# Fitting a nanobody to the helical face of a RidA protein

How does a protein grip a surface that mixes greasy side chains with charges, amides and exposed backbone? Covering hydrophobic groups is generally favorable, but a polar group that loses its water needs a new partner. That is the problem posed by our target, a RidA family protein from Pseudomonadota.

The target sequence is: MKPQTIHPEGWAPALGYANGMLMADGTLHIGGQIGWNAEKRFERHDFIGQMEQVLENIAAIVRAAGGDVDDIGRLTWFVKDKAEYMAHQGEIGQAYRRVLGRHFPAMSLVVVKDLVEDEALLEIEATAYIAPRESDLNRR

Our starting binder is this nanobody: EVQLVESGGGLVQPGRSLTLSCAASGFTVSDYILGWYRQAPGKQRELVAAIIAGSTAYADSVKGRFTISRDNAKNSIYLQMNSLRPEDTALYYCAANEFWEDEYYWGQGTQVTVSS

Every structure and binding outcome here is predicted, and none is measured. Residues are numbered sequentially along each chain, without an antibody numbering scheme. Each mutant is made from the best design so far and compared with it.

## CDR2 and the target's helical stretch

We begin with Thr56 to Ile and Ala57 to Lys in CDR2, plus Glu101 to Thr in CDR3. This mutant is predicted to bind far more weakly, so we keep the starting design. There, the backbone of Thr56 hydrogen bonds to target Lys82, Ala57 rests against target Lys82, Ala83 and Met86, and Glu101 only grazes the surface. The mutant cannot be placed reliably. A long, positive side chain beside Lys82 is a plausible culprit, though any of the substitutions could contribute.

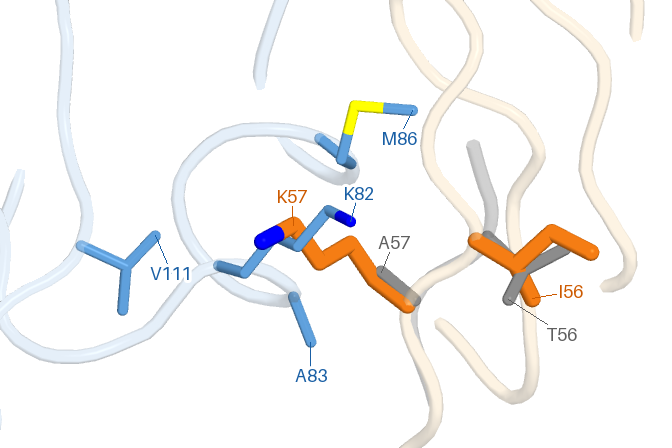
Ala57 to Lys and Thr56 to Ile are overlaid on the earlier pose near target Lys82, Ala83 and Met86, with old side chains gray, new ones orange and target residues blue. Only one of the repeated predictions is pictured each time, with dashes for its possible hydrogen bonds; the text follows the consensus of the predictions, so the two can differ.

Next come Ile33 to Val and Leu34 to Met in CDR1, with Tyr104 to Lys in CDR3. The result is predicted to bind more tightly, and all three substitutions carry forward. Ile33 lay against target Gln89, whereas the smaller valine meets both Gln89 and Met86. Position 34 makes no consistent contact either way. Tyr104 hydrogen bonded to the target backbone at Gln89 and Gly90, and Lys104 bonds to that of Ala87, a natural role for a flexible hydrogen-bond donor. Binder Asn97 also settles against Gln89. The fit may be closer overall, but the credit belongs to the group.

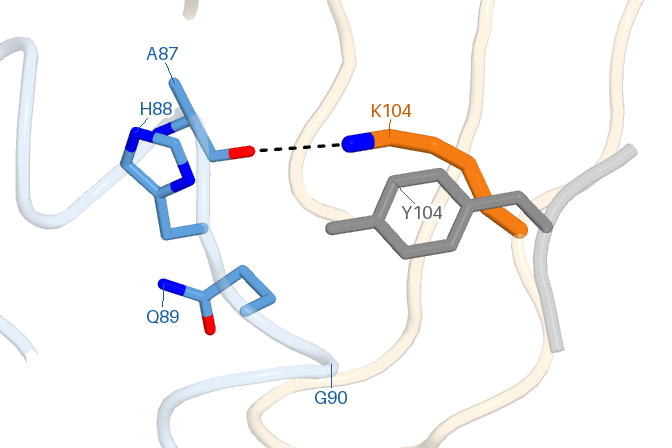
Tyr104 to Lys is shown beside target Ala87, His88, Gln89 and Gly90.

## The middle of CDR3

Now we change Trp100 to Arg, Glu101 to His and Asp102 to Arg. Predicted binding is far worse, and we set the mutant aside. Trp100 normally nestles among target Trp77, Ile92, Gly93, Tyr96, Phe104 and Met107. It hydrogen bonds to Tyr85, and through its backbone to Gln89 and Arg97. Binder Asp102 hydrogen bonds to target Gln94 and forms a salt bridge with Arg97. No dependable complex emerges, but the arginines would presumably bring charge into a hydrophobic pocket and repel Arg97.

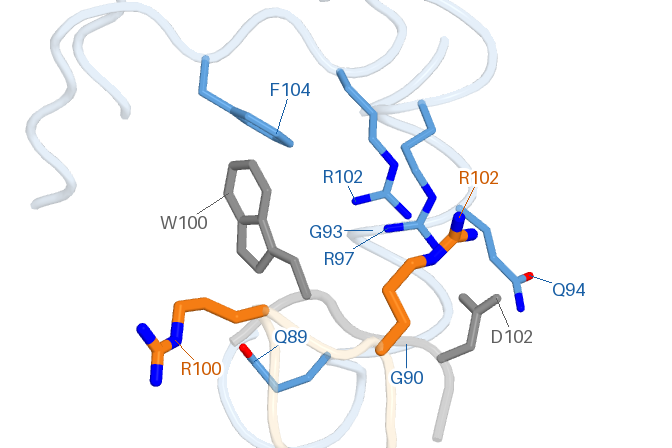
Trp100 to Arg and Asp102 to Arg are overlaid on the earlier pose near target Gln94, Arg97 and Phe104.

What about Trp100 to Val with Asp102 to His? This pair is also predicted to bind far more weakly, with no clear placement, and is dropped. Valine is hydrophobic but probably too small to fill the tryptophan's space, and histidine offers target Arg97 no negative charge.

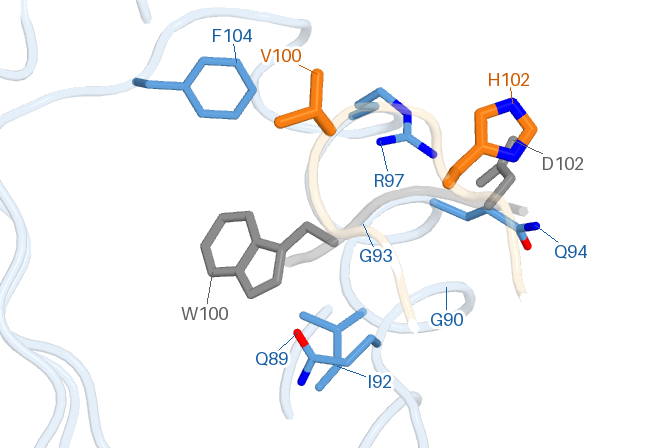
Trp100 to Val and Asp102 to His are overlaid on the earlier pose near target Ile92, Gln94, Arg97 and Phe104.

With Trp100 to Phe and Asp102 to Glu, the nanobody is predicted to bind worse, so neither stays. Its position is uncertain, but the milder loss suggests that keeping an aromatic ring and an acid preserves something useful. Still, phenylalanine lacks the ring NH to bond with target Tyr85, and glutamate holds its charge farther out.

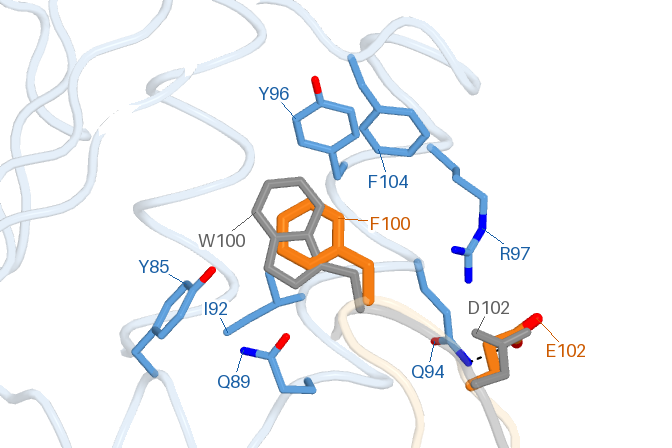
Trp100 to Phe and Asp102 to Glu appear with target Tyr85, Gln94, Arg97 and Phe104.

## Around target Lys82 and Met86

Back in CDR2, we try Ala57 to Glu alone. It is predicted to bind far more weakly and is not kept. Alanine's methyl group fits against target Lys82 and Ala83. You might expect glutamate to pair with that lysine, yet no convincing arrangement appears. The likely explanation is a lack of room.

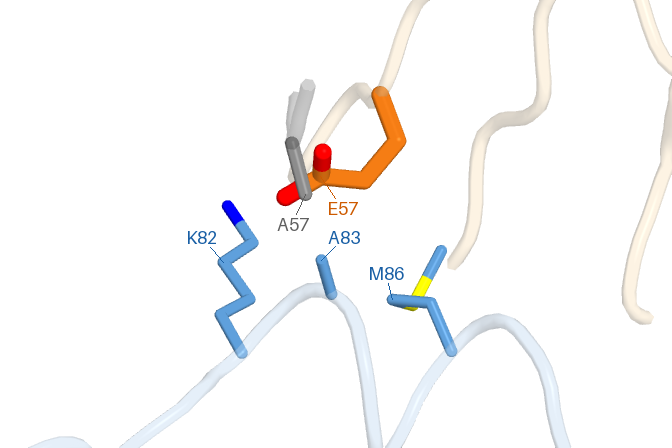
Ala57 to Glu is shown with target Lys82, Ala83 and Met86.

Another mutant combines Ile52 to Val and Ser55 to Arg in CDR2 with Phe99 to Tyr in CDR3. It is predicted to bind worse, leaving the best design so far unchanged. Ile52 leans on target Met86, Ser55 hydrogen bonds to target Lys82, and Phe99 only brushes target Tyr85 and Gln89. Arginine might repel Lys82, but without a trustworthy structure that remains a guess.

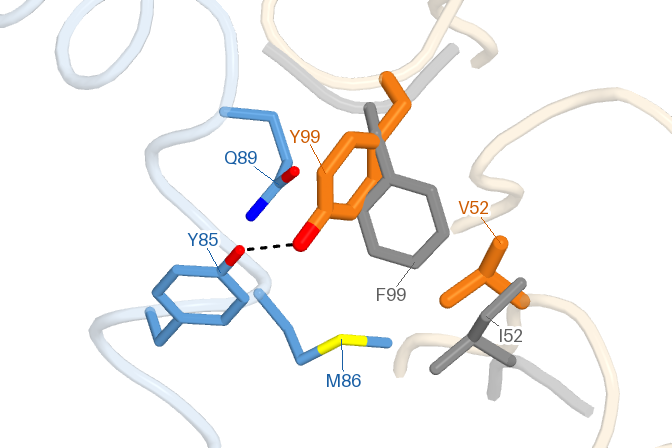
Phe99 to Tyr and Ile52 to Val appear with target Tyr85, Met86 and Gln89.

## Along target Gln89 and Gln94

Take Trp100 to Gln together with Asp102 to Gln. Binding is predicted to be far weaker, and we discard both. The geometry is unresolved. Glutamine can hydrogen bond, but it probably replaces neither the broad ring in the pocket nor the charge facing target Arg97.

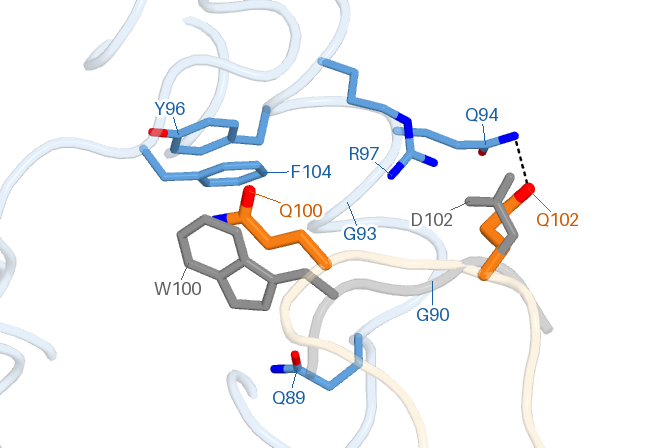
Trp100 to Gln and Asp102 to Gln are shown with target Gln94, Tyr96, Arg97 and Phe104.

Now consider Ser55 to Asp, Phe99 to Leu and Asp102 to Ile. This mutant is predicted to bind more weakly and goes no further. Asp55 touches target Lys82 without serine's hydrogen bond, and Leu99 remains peripheral. Ile102 lies against target Gly90 and Gln94, giving up the hydrogen bond and the salt bridge, while binder Asn97 loses its contact with Gln89. Simple contact seems a poor exchange for those polar interactions.

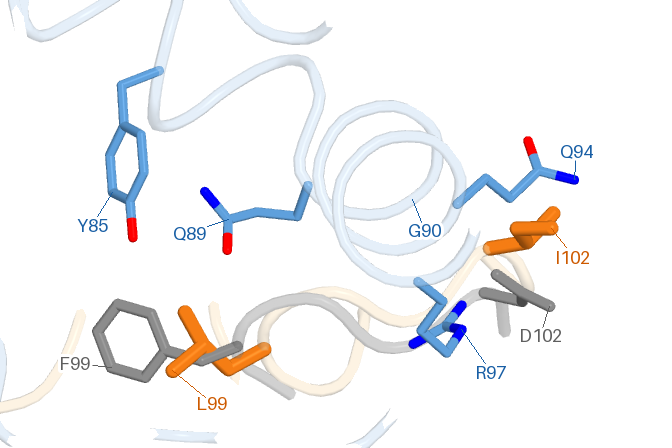
Asp102 to Ile and Phe99 to Leu appear with target Tyr85, Gln89, Gly90, Gln94 and Arg97.

Then we try Phe99 to Pro alone. It is predicted to bind better and joins the best design so far. Phenylalanine skimmed target Tyr85 and Gln89, and proline merely skims Gln89, so contacts do not explain the gain. Proline restricts the backbone and may help hold neighboring Trp100 in position.

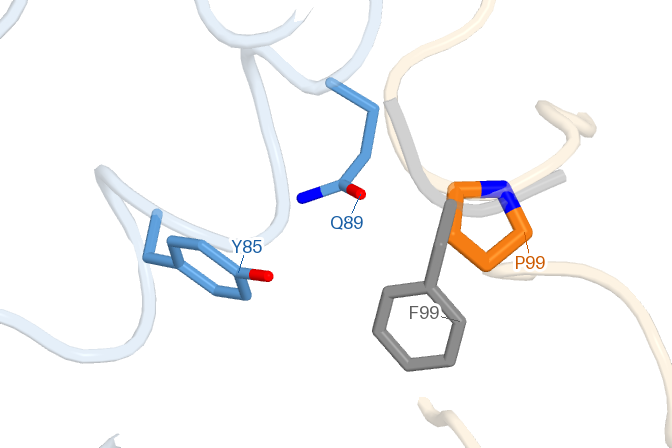
Phe99 to Pro is shown beside target Tyr85 and Gln89.

We next change Val33 to His, Tyr58 to Phe and Glu98 to Thr, one in each CDR. The prediction is far worse binding, so none is retained. Positions 58 and 98 hardly touch the target to begin with. His33 keeps target Gln89 but loses Met86. In CDR3, Asn97 leaves Gln89, and Asp102 loses its packing on Gln94 and its salt bridge to Arg97, which pairs with binder Glu101 instead. These substitutions may disturb how the whole loop sits.

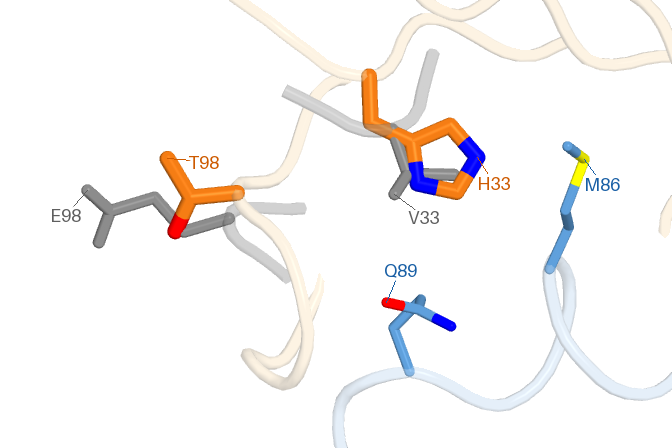
Val33 to His and Glu98 to Thr appear with target Met86 and Gln89.

## Across the three binding loops

Here is Ala57 to Lys by itself. The mutant is predicted to bind far more weakly, with no settled placement, so alanine stays against target Lys82 and Ala83. This substitution could account for our first mutant's loss. Since both charges fare badly here, size looks like the shared problem.

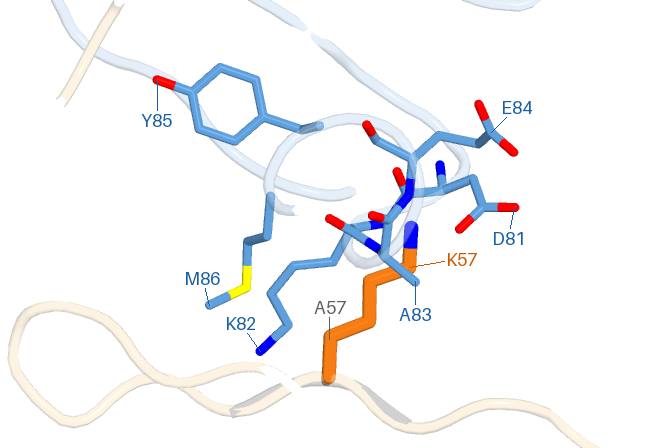
Ala57 to Lys is overlaid on the earlier pose beside target Asp81 through Met86.

Pairing Val33 to Met with Trp100 to Arg gives a nanobody predicted to bind far worse, and we leave it behind. It has no reliable bound structure, even with Asp102 intact. Losing the ring from the pocket is the likeliest cause, although methionine could also crowd target Met86 and Gln89.

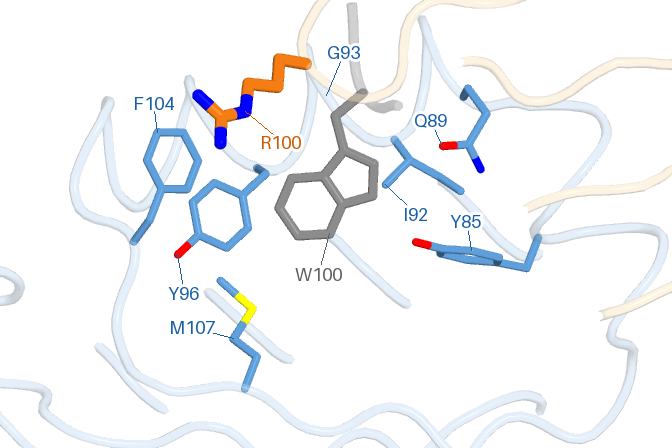
Trp100 to Arg is overlaid on the earlier pose among target Tyr85, Ile92, Tyr96, Phe104 and Met107.

Changing Pro99 to Thr leaves predicted binding about the same, and we keep proline. Threonine lightly touches target Tyr85 as well as Gln89. Proline's rigid ring therefore cannot be the whole story. A compact residue may simply suit this part of the loop.

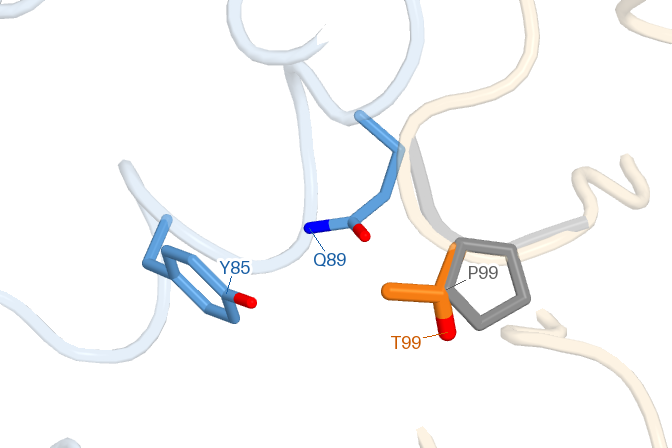
Pro99 to Thr is shown with target Tyr85 and Gln89.

In CDR2, we change Ile52 to Phe and Thr56 to Glu. This mutant is predicted to bind more tightly, and both substitutions are kept. Phe52 has less contact with target Met86 than isoleucine did, and Glu56 retains the backbone hydrogen bond to target Lys82, so the contacts offer no clear reason. Attraction between glutamate and that lysine is possible, but no salt bridge appears.

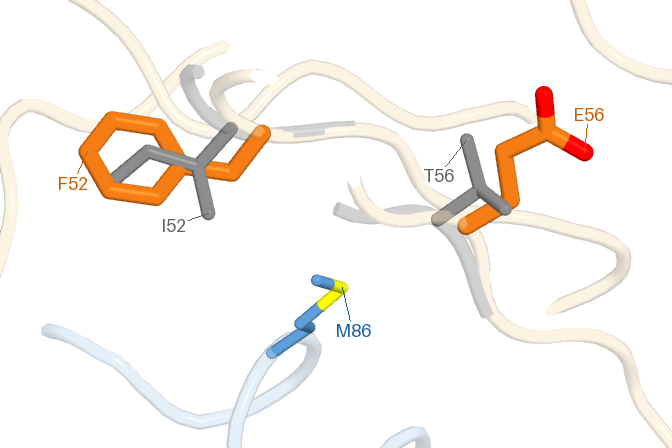
Thr56 to Glu and Ile52 to Phe are shown with target Met86.

## The whole interface

The best design overall carries Ile33 to Val, Leu34 to Met, Ile52 to Phe, Thr56 to Glu, Phe99 to Pro and Tyr104 to Lys. It is predicted to bind far better than the start, with moderate confidence in the modelled interface.

Its sequence is: EVQLVESGGGLVQPGRSLTLSCAASGFTVSDYVMGWYRQAPGKQRELVAAIFAGSEAYADSVKGRFTISRDNAKNSIYLQMNSLRPEDTALYYCAANEPWEDEKYWGQGTQVTVSS

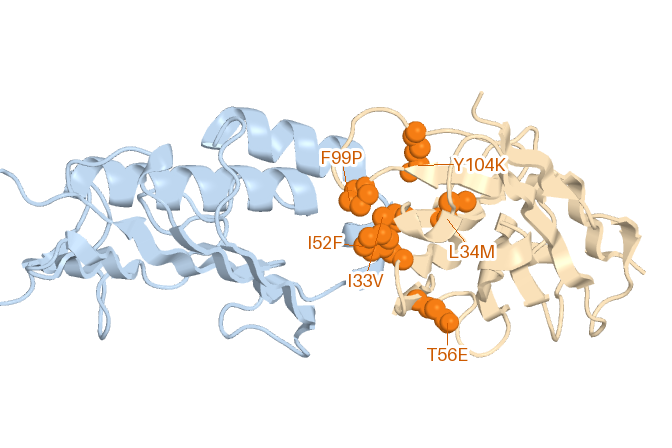
The final complex has the target in pale blue, the binder in pale orange and side chains that differ from the start as orange spheres.

So what does this target want? The predictions favor tryptophan at binder position 100, filling the hydrophobic pocket and bonding to target Tyr85, and aspartate at 102, facing target Gln94 and Arg97. Every mutant replacing either is predicted to bind worse, though neither is ever changed alone.

Around them, the predictions favor tiny alanine at 57 and a compact residue at 99. With less direct support, they favor serine at 55 bonding to target Lys82, valine at 33 against Met86 and Gln89, and lysine at 104 reaching the Ala87 backbone. Binder Leu47, Ala50 and Asn97 complete the packing. The predictions argue against long, charged side chains at 57, against shrinking or charging the residue at 100, and against giving up the acid at 102.